Designing a nanobody against Treponema nitrogen regulatory protein P-II

How does a nanobody grip a surface crowded with negative charge? This site on the Treponema nitrogen regulatory protein P-II consists of helices and loops rich in aspartate and glutamate, with small nonpolar side chains scattered among them. Those carboxylates are comfortable in water, and a binder has to repay the cost of covering them.

The target sequence: MFRAEIIANNSVQDDIIEVLEENIPGILYTIQPLAHGRGGNDYKLGSGTWPETNFILVSYIDDEDKDSVRAIIAAVKKRFPDEGIKLFFVRAED

The starting nanobody: DVQLQESGGGLVQAGGSLRLSCAASGSLSSFSSVGWWRQAPGKEREFVARILKRDILDLADSVKGRFTISIDSAENTLALQMNRLKPEDTAVYYCFARGWGRYWGQGTQVTVSS

Predicted starting complex, target first:
Amino acid sequence: MFRAEIIANNSVQDDIIEVLEENIPGILYTIQPLAHGRGGNDYKLGSGTWPETNFILVSYIDDEDKDSVRAIIAAVKKRFPDEGIKLFFVRAED
Amino acid sequence: DVQLQESGGGLVQAGGSLRLSCAASGSLSSFSSVGWWRQAPGKEREFVARILKRDILDLADSVKGRFTISIDSAENTLALQMNRLKPEDTAVYYCFARGWGRYWGQGTQVTVSS
């Protein structure tokens, strides 16, 4: 089991959720819908604008779905190359 | 009840090609993703390639540029075209489908001789 952590610009939240749900039926996730931070590539602090803020999505997924999540996020990155999108995995047990 | 059946495995010399096929008892388009895993003796099962919704293709780095994954809608089969095969590609290859459940084929042996 893995915990998937997605930290991304709020502008792509709906796109990420749609592709995840379409490709991983029954995926469960929790979203922190407003987060501020500093990224490694481009740096978006949300100064004066709501659309420039980040969200954090956390999902616990089975081992077979890990590479699907990676492929989904890679595809979203290609579609929105200027948006900050980061994906991390942590091995987990429940 | 979903059943997956692989075919096309065999023995081939290094540098050669093989085409694997996977037939499903239901429509392959009904799954959220379909793909291939492989397992070499004494190793864990590893990801090879998959097709996700929205034409998202995913291939393991070790097979990029050598393997091609596709669906033949008319025949309802998933294919893996394997070119420039190496001895390290030797494994049992499993068809995998993801929907609300997780479905595995029985596997087909691919052996690449040096």

Residues are numbered sequentially along each chain, without an antibody numbering scheme. All structures here are modeled, so every effect on binding is a prediction rather than a measurement. Each round mutates the incumbent, the best design so far, and is judged against it.

1. Gly99→Ala adds a methyl group in the nanobody's CDR3, where the glycine only grazes the target's Pro25. Predicted affinity is lower, and the starting design stays. The variant cannot be placed reliably on the target, so any reason is a guess: the loop may need glycine's flexibility or its lack of bulk.

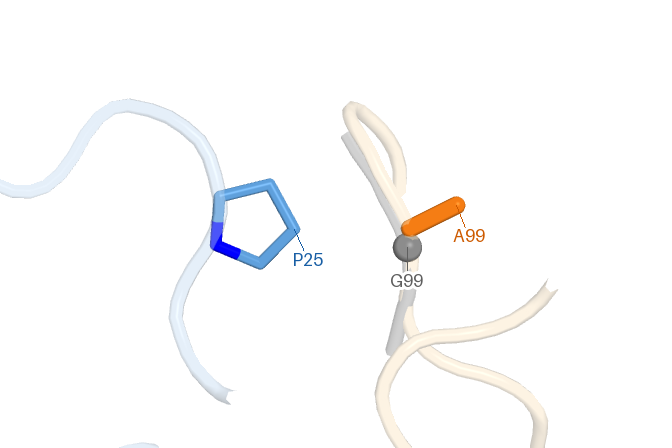
Gly99→Ala beside Pro25, with the old side chain in gray, the new one in orange and target residues in blue. Each close-up shows one of several predicted models, with close polar atoms joined by dashes; some don't hold up in repeat predictions, and the text doesn't count them.

2. Ser32→Asn in CDR1 comes with Gly99→Ser. Ser32 hydrogen-bonds to the backbone of the target's Asn23 and rests against Asn23 and Pro25, while Gly99 skims Pro25. The pair is predicted to be deleterious and yields no trustworthy model of the complex. Both side chains grow and might crowd the area around Pro25, but their effects cannot be separated.

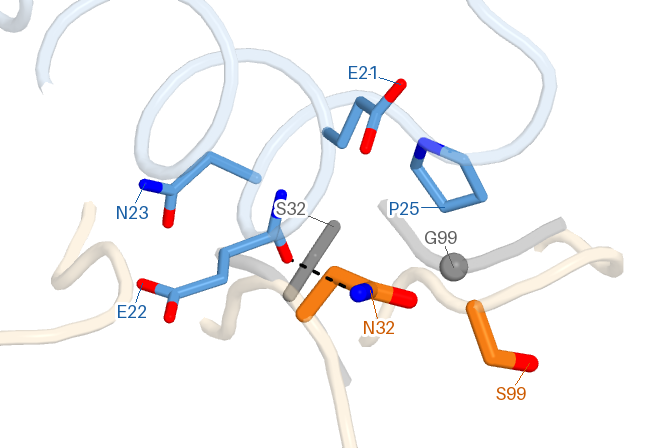
Ser32→Asn and Gly99→Ser, with the target's Glu21, Glu22, Asn23 and Pro25.

3. Arg102→Lys changes a CDR3 residue that lies against the target's Asp62 and forms salt bridges with Asp62, Glu64 and Asp65. The variant is a better predicted binder and becomes the incumbent. Lysine keeps the bridges to Asp62 and Glu64, gives up Asp65, and now leans on Glu64 as well as Asp62. Its slimmer tip may fit between these acids more comfortably while preserving the positive charge.

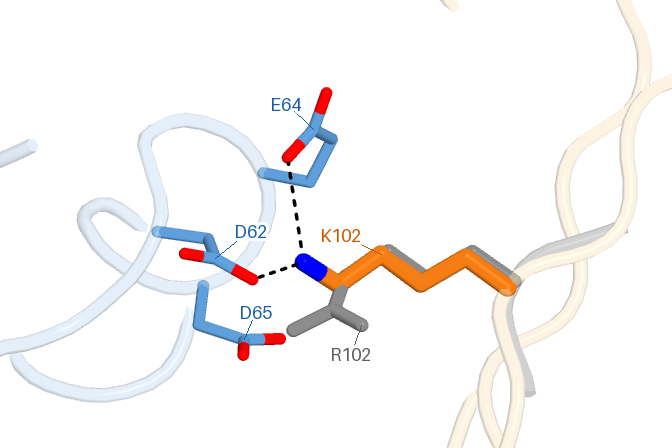
Arg102→Lys among the target's Asp62, Glu64 and Asp65.

4. Ile56→Leu reshapes a CDR2 side chain that sits on the target's Ala71 and Ala75. This is predicted to diminish binding and is dropped. Leucine touches the same alanines, and the nanobody's Arg98 gains a hydrogen bond to the Pro25 backbone. However, its Arg54 loses contact with Val19, and its Lys102 no longer packs against Glu64. These small shifts offer no clear explanation.

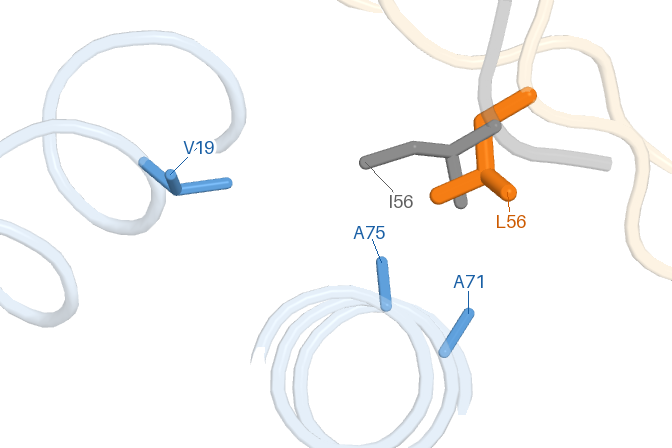
Ile56→Leu near the target's Val19, Ala71 and Ala75.

5. Phe96→Val replaces the CDR3 ring that lies against the target's Glu64. Predicted affinity is much lower, and the binding geometry becomes uncertain. Valine is probably too short to cover the glutamate's carbon chain, and the ring may also help support CDR3 itself.

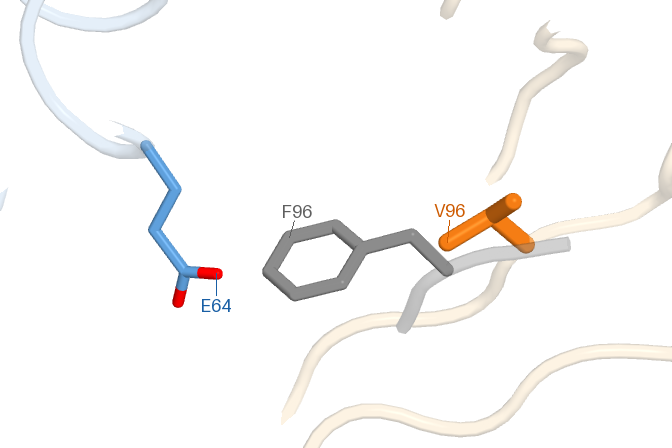
Phe96→Val next to the target's Glu64.

6. Leu52→Tyr puts an aromatic ring in CDR2, where leucine nestles against the target's Asn23 and Ser68. The result is expected to be a far weaker binder, with no dependable placement on the target. A long, rigid tyrosine plausibly does not fit in the space between those residues.

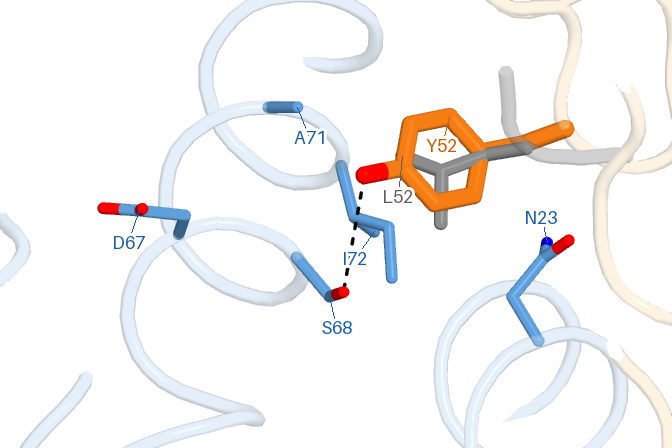
Leu52→Tyr with the target's Asn23, Asp67, Ser68, Ala71 and Ile72.

7. Ile56→Met offers an unbranched side chain in place of the isoleucine on the target's Ala71 and Ala75. The mutation is predicted to be neutral, so the incumbent keeps Ile56. Methionine retains Ala75 and exchanges Ala71 for Ile72, apparently an even trade of nonpolar contacts. As with leucine, the nanobody's Arg98 gains the Pro25 backbone and its Arg54 loses Val19, so those shifts alone are unlikely to explain round 4.

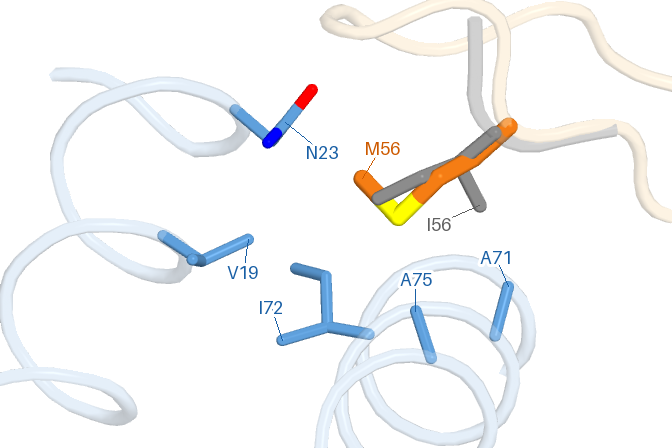
Ile56→Met with the target's Val19, Asn23, Ala71, Ile72 and Ala75.

8. Ser32→Asn is paired with Trp100→Arg in CDR3. The serine contacts the target's Asn23 and Pro25, and the tryptophan covers Pro25 and Gly26. Together the mutations are predicted to be strongly deleterious, and the model settles on no convincing arrangement. Arginine may be a poor substitute for a broad ring on this uncharged stretch of loop, although Asn32 could share the blame.

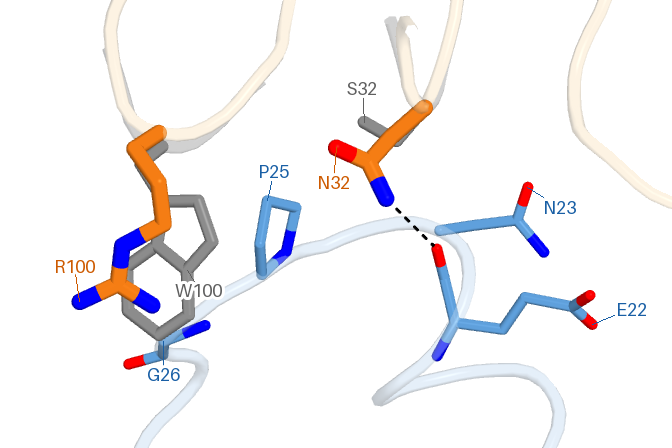
Ser32→Asn and Trp100→Arg, with the target's Glu22, Asn23, Pro25 and Gly26.

9. Lys102→Ser puts a small hydroxyl side chain where lysine packs against and forms salt bridges with the target's Asp62 and Glu64. Predicted affinity is sharply lower. No reliable complex emerges, but serine has neither lysine's reach nor its charge, and it probably leaves these acids without a partner.

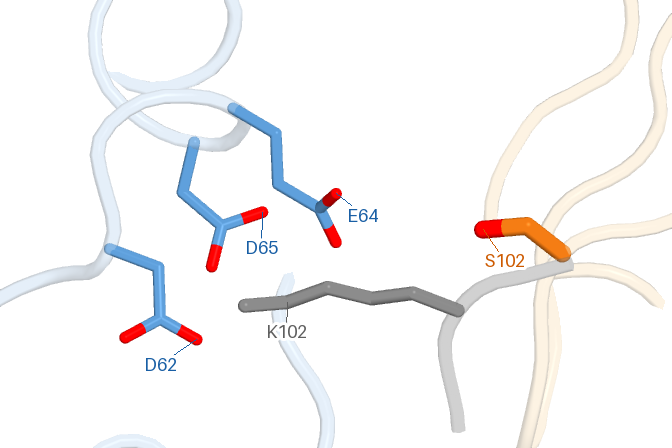
Lys102→Ser by the target's Asp62, Glu64 and Asp65.

10. Lys102→Asn substitutes an amide for the same lysine, the partner of the target's Asp62 and Glu64. This is a much poorer predicted binder, again with an uncertain orientation. Asparagine can donate hydrogen bonds, but that seems insufficient. Taken together, the arginine, lysine, serine and asparagine versions suggest that the position needs a long, positively charged side chain.

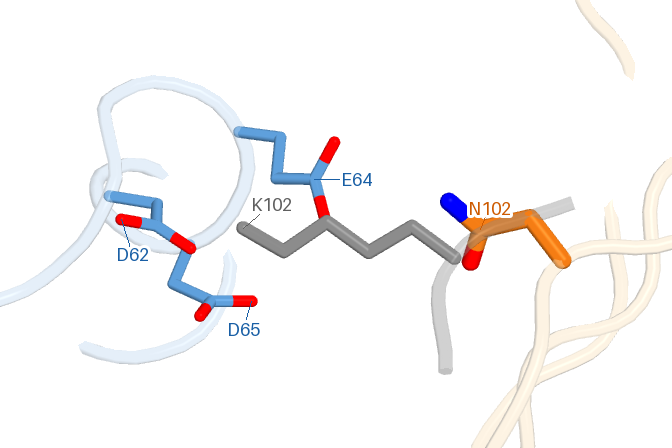
Lys102→Asn by the target's Asp62, Glu64 and Asp65.

11. Arg98→Phe exchanges the CDR3 arginine that forms a salt bridge with the target's Asp65 for an aromatic ring. It is predicted to diminish binding greatly, and the modeled placement cannot be trusted. Phenylalanine offers nothing to a carboxylate. Since Lys102 does not bridge to Asp65, the swap likely leaves that charge unanswered.

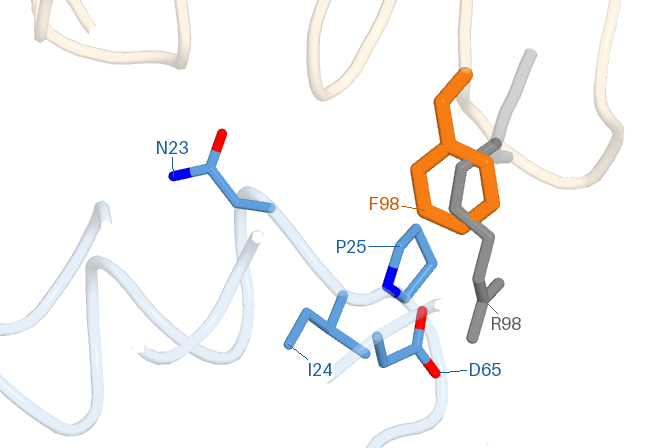
Arg98→Phe with the target's Asn23, Ile24, Pro25 and Asp65.

12. Asp58→Phe alters a CDR2 residue whose only contact is the target's Ala71. Predicted affinity is much higher, making this the new incumbent. The ring spreads across Asp67, Arg70 and Ala71, while the nanobody's Leu52 picks up Ala71 and Ile72. The gain could come from this extra packing, from removing a negative charge near the target's Asp67, or from both.

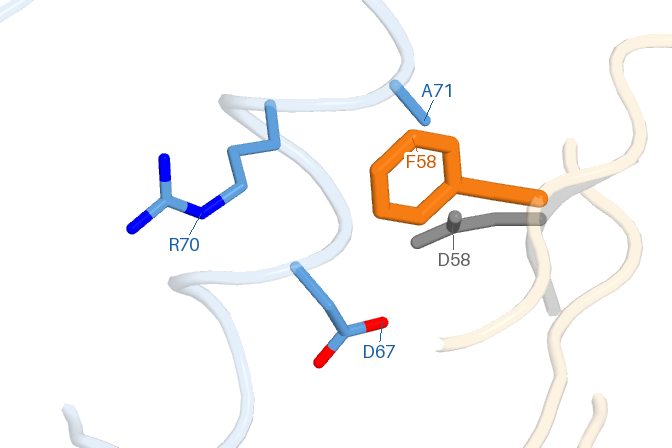
Asp58→Phe with the target's Asp67, Arg70 and Ala71.

13. Leu52→Asn and Arg54→Lys arrive together in CDR2. Leu52 now touches the target's Asn23, Ser68, Ala71 and Ile72. Arg54 forms salt bridges with Glu18 and Glu22, rests on Val19 and Glu22, and lies near the similarly charged Arg79. The double mutant is expected to be a much weaker binder and has no credible binding mode. Asparagine may suit the partly greasy pocket poorly, and lysine may span the glutamates less well, but neither is tested alone.

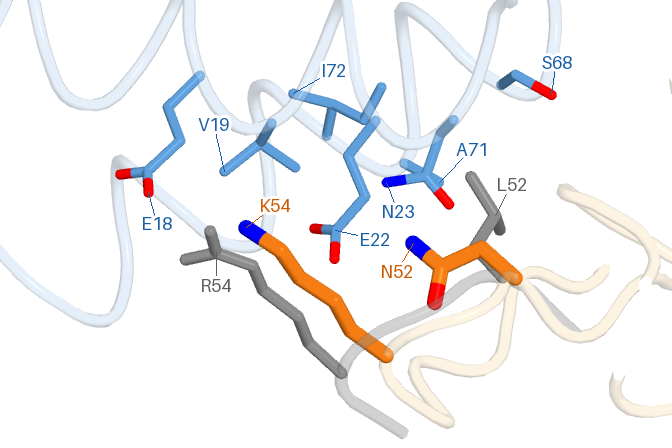
Leu52→Asn and Arg54→Lys laid onto the earlier design's pose, with the target's Glu18, Val19, Glu22, Asn23, Ser68, Ala71 and Ile72.

14. Ser32→Trp is combined with Lys53→His in CDR2. Both original residues hydrogen-bond with the target's Asn23, with Ser32 also touching Pro25 and Lys53 also touching Glu22. The combination is predicted to be highly deleterious. Histidine preserves the lysine's contacts, whereas tryptophan lies along Ile24, Pro25 and Gly26 without the bond to Asn23. Elsewhere in the nanobody, Arg50 gains packing on Ser68 and Arg98 a bridge to Asp62, but Leu52 loses Ala71 and Arg54 moves away from Glu18 and Arg79. The bulky ring may shift the interface, or the lysine's charge may be missed.

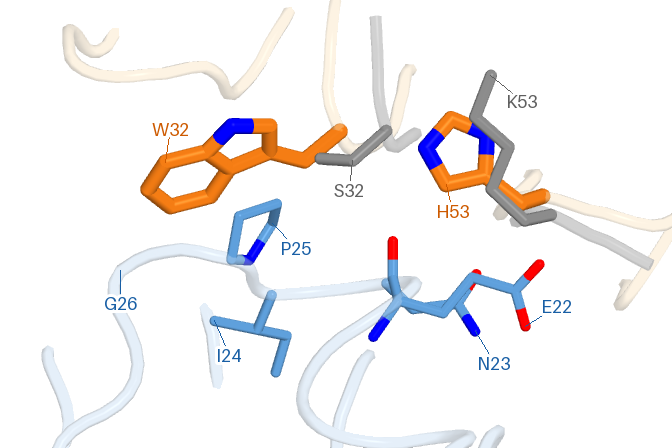
Ser32→Trp and Lys53→His, with the target's Glu22, Asn23, Ile24, Pro25 and Gly26.

15. Ile56→Met is joined by Phe58→Thr. The isoleucine sits on the target's Ala71 and Ala75, and the phenylalanine on Asp67, Arg70 and Ala71. The pair is predicted to boost binding, and both mutations enter the incumbent. Met56 reaches Val19, Ile72 and Ala75, while Thr58 touches only Ala71. The nanobody's Arg98 gains a hydrogen bond to the Pro25 backbone, and its Leu52 releases Ala71 and Ile72. Methionine is neutral in round 7, but with a different neighbor at 58, so neither mutation can claim the credit. Because the ring proves dispensable here, removing the negative charge may be an important part of round 12.

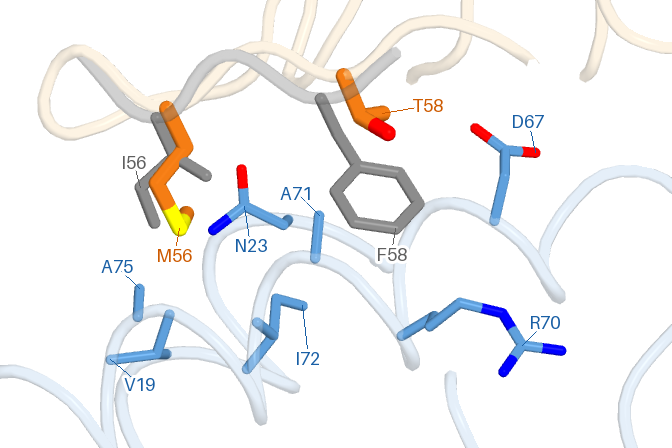
Ile56→Met and Phe58→Thr, with the target's Val19, Asn23, Asp67, Arg70, Ala71, Ile72 and Ala75.

16. Arg50→Asn shortens a CDR2 side chain that, in the incumbent, packs against and forms a salt bridge with the target's Asp67 and hydrogen-bonds to Ser68 and the Glu64 backbone. The variant is a poorer predicted binder and is set aside. Asparagine keeps only the bond to Ser68, while the nanobody's Leu52 regains Ile72 and its Arg54 loses Val19. The missing charge and reach are the likely cost.

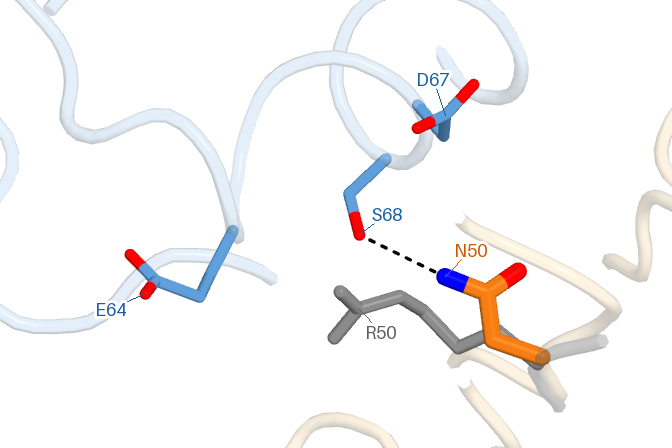
Arg50→Asn with the target's Glu64, Asp67 and Ser68.

The best design overall is the incumbent from round 15, which differs from the start by Ile56→Met, Asp58→Thr and Arg102→Lys. Its predicted affinity is much higher than the starting nanobody's, and its interface is modeled with confidence.

The final sequence: DVQLQESGGGLVQAGGSLRLSCAASGSLSSFSSVGWWRQAPGKEREFVARILKRDMLTLADSVKGRFTISIDSAENTLALQMNRLKPEDTAVYYCFARGWGKYWGQGTQVTVSS

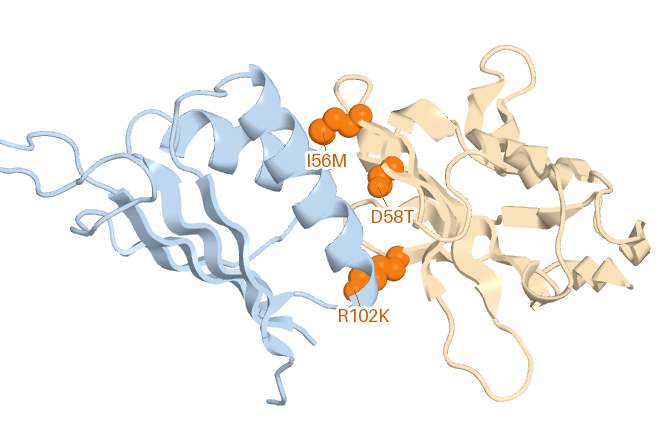
The final complex, with the target in pale blue, the nanobody in pale orange and the side chains that differ from the start as orange spheres.

The predictions favor a binder that meets this target's acids with long, positive side chains: Lys102 for Asp62 and Glu64, Arg98 for Asp65, and Arg50 for Asp67. The nanobody's Arg54 similarly serves Glu18 and Glu22, though it is never changed alone. Phe96 supplies a ring against the target's Glu64, joined by the framework's Trp37 and Trp104.

Along the target's helix from Ser68 to Ala75, the predictions favor moderate-sized, uncharged side chains on the binder: leucine at 52, and methionine at 56 paired with threonine at 58. Near the target's Asn23 to Gly26, they favor keeping Gly99 and, on the weaker evidence of paired mutations, Ser32, Lys53 and Trp100. The changes to avoid are neutralizing the positive residues at 50, 98 or 102, restoring an acid at 58, shrinking Phe96, putting leucine at 56, and adding bulk at 52 or 99.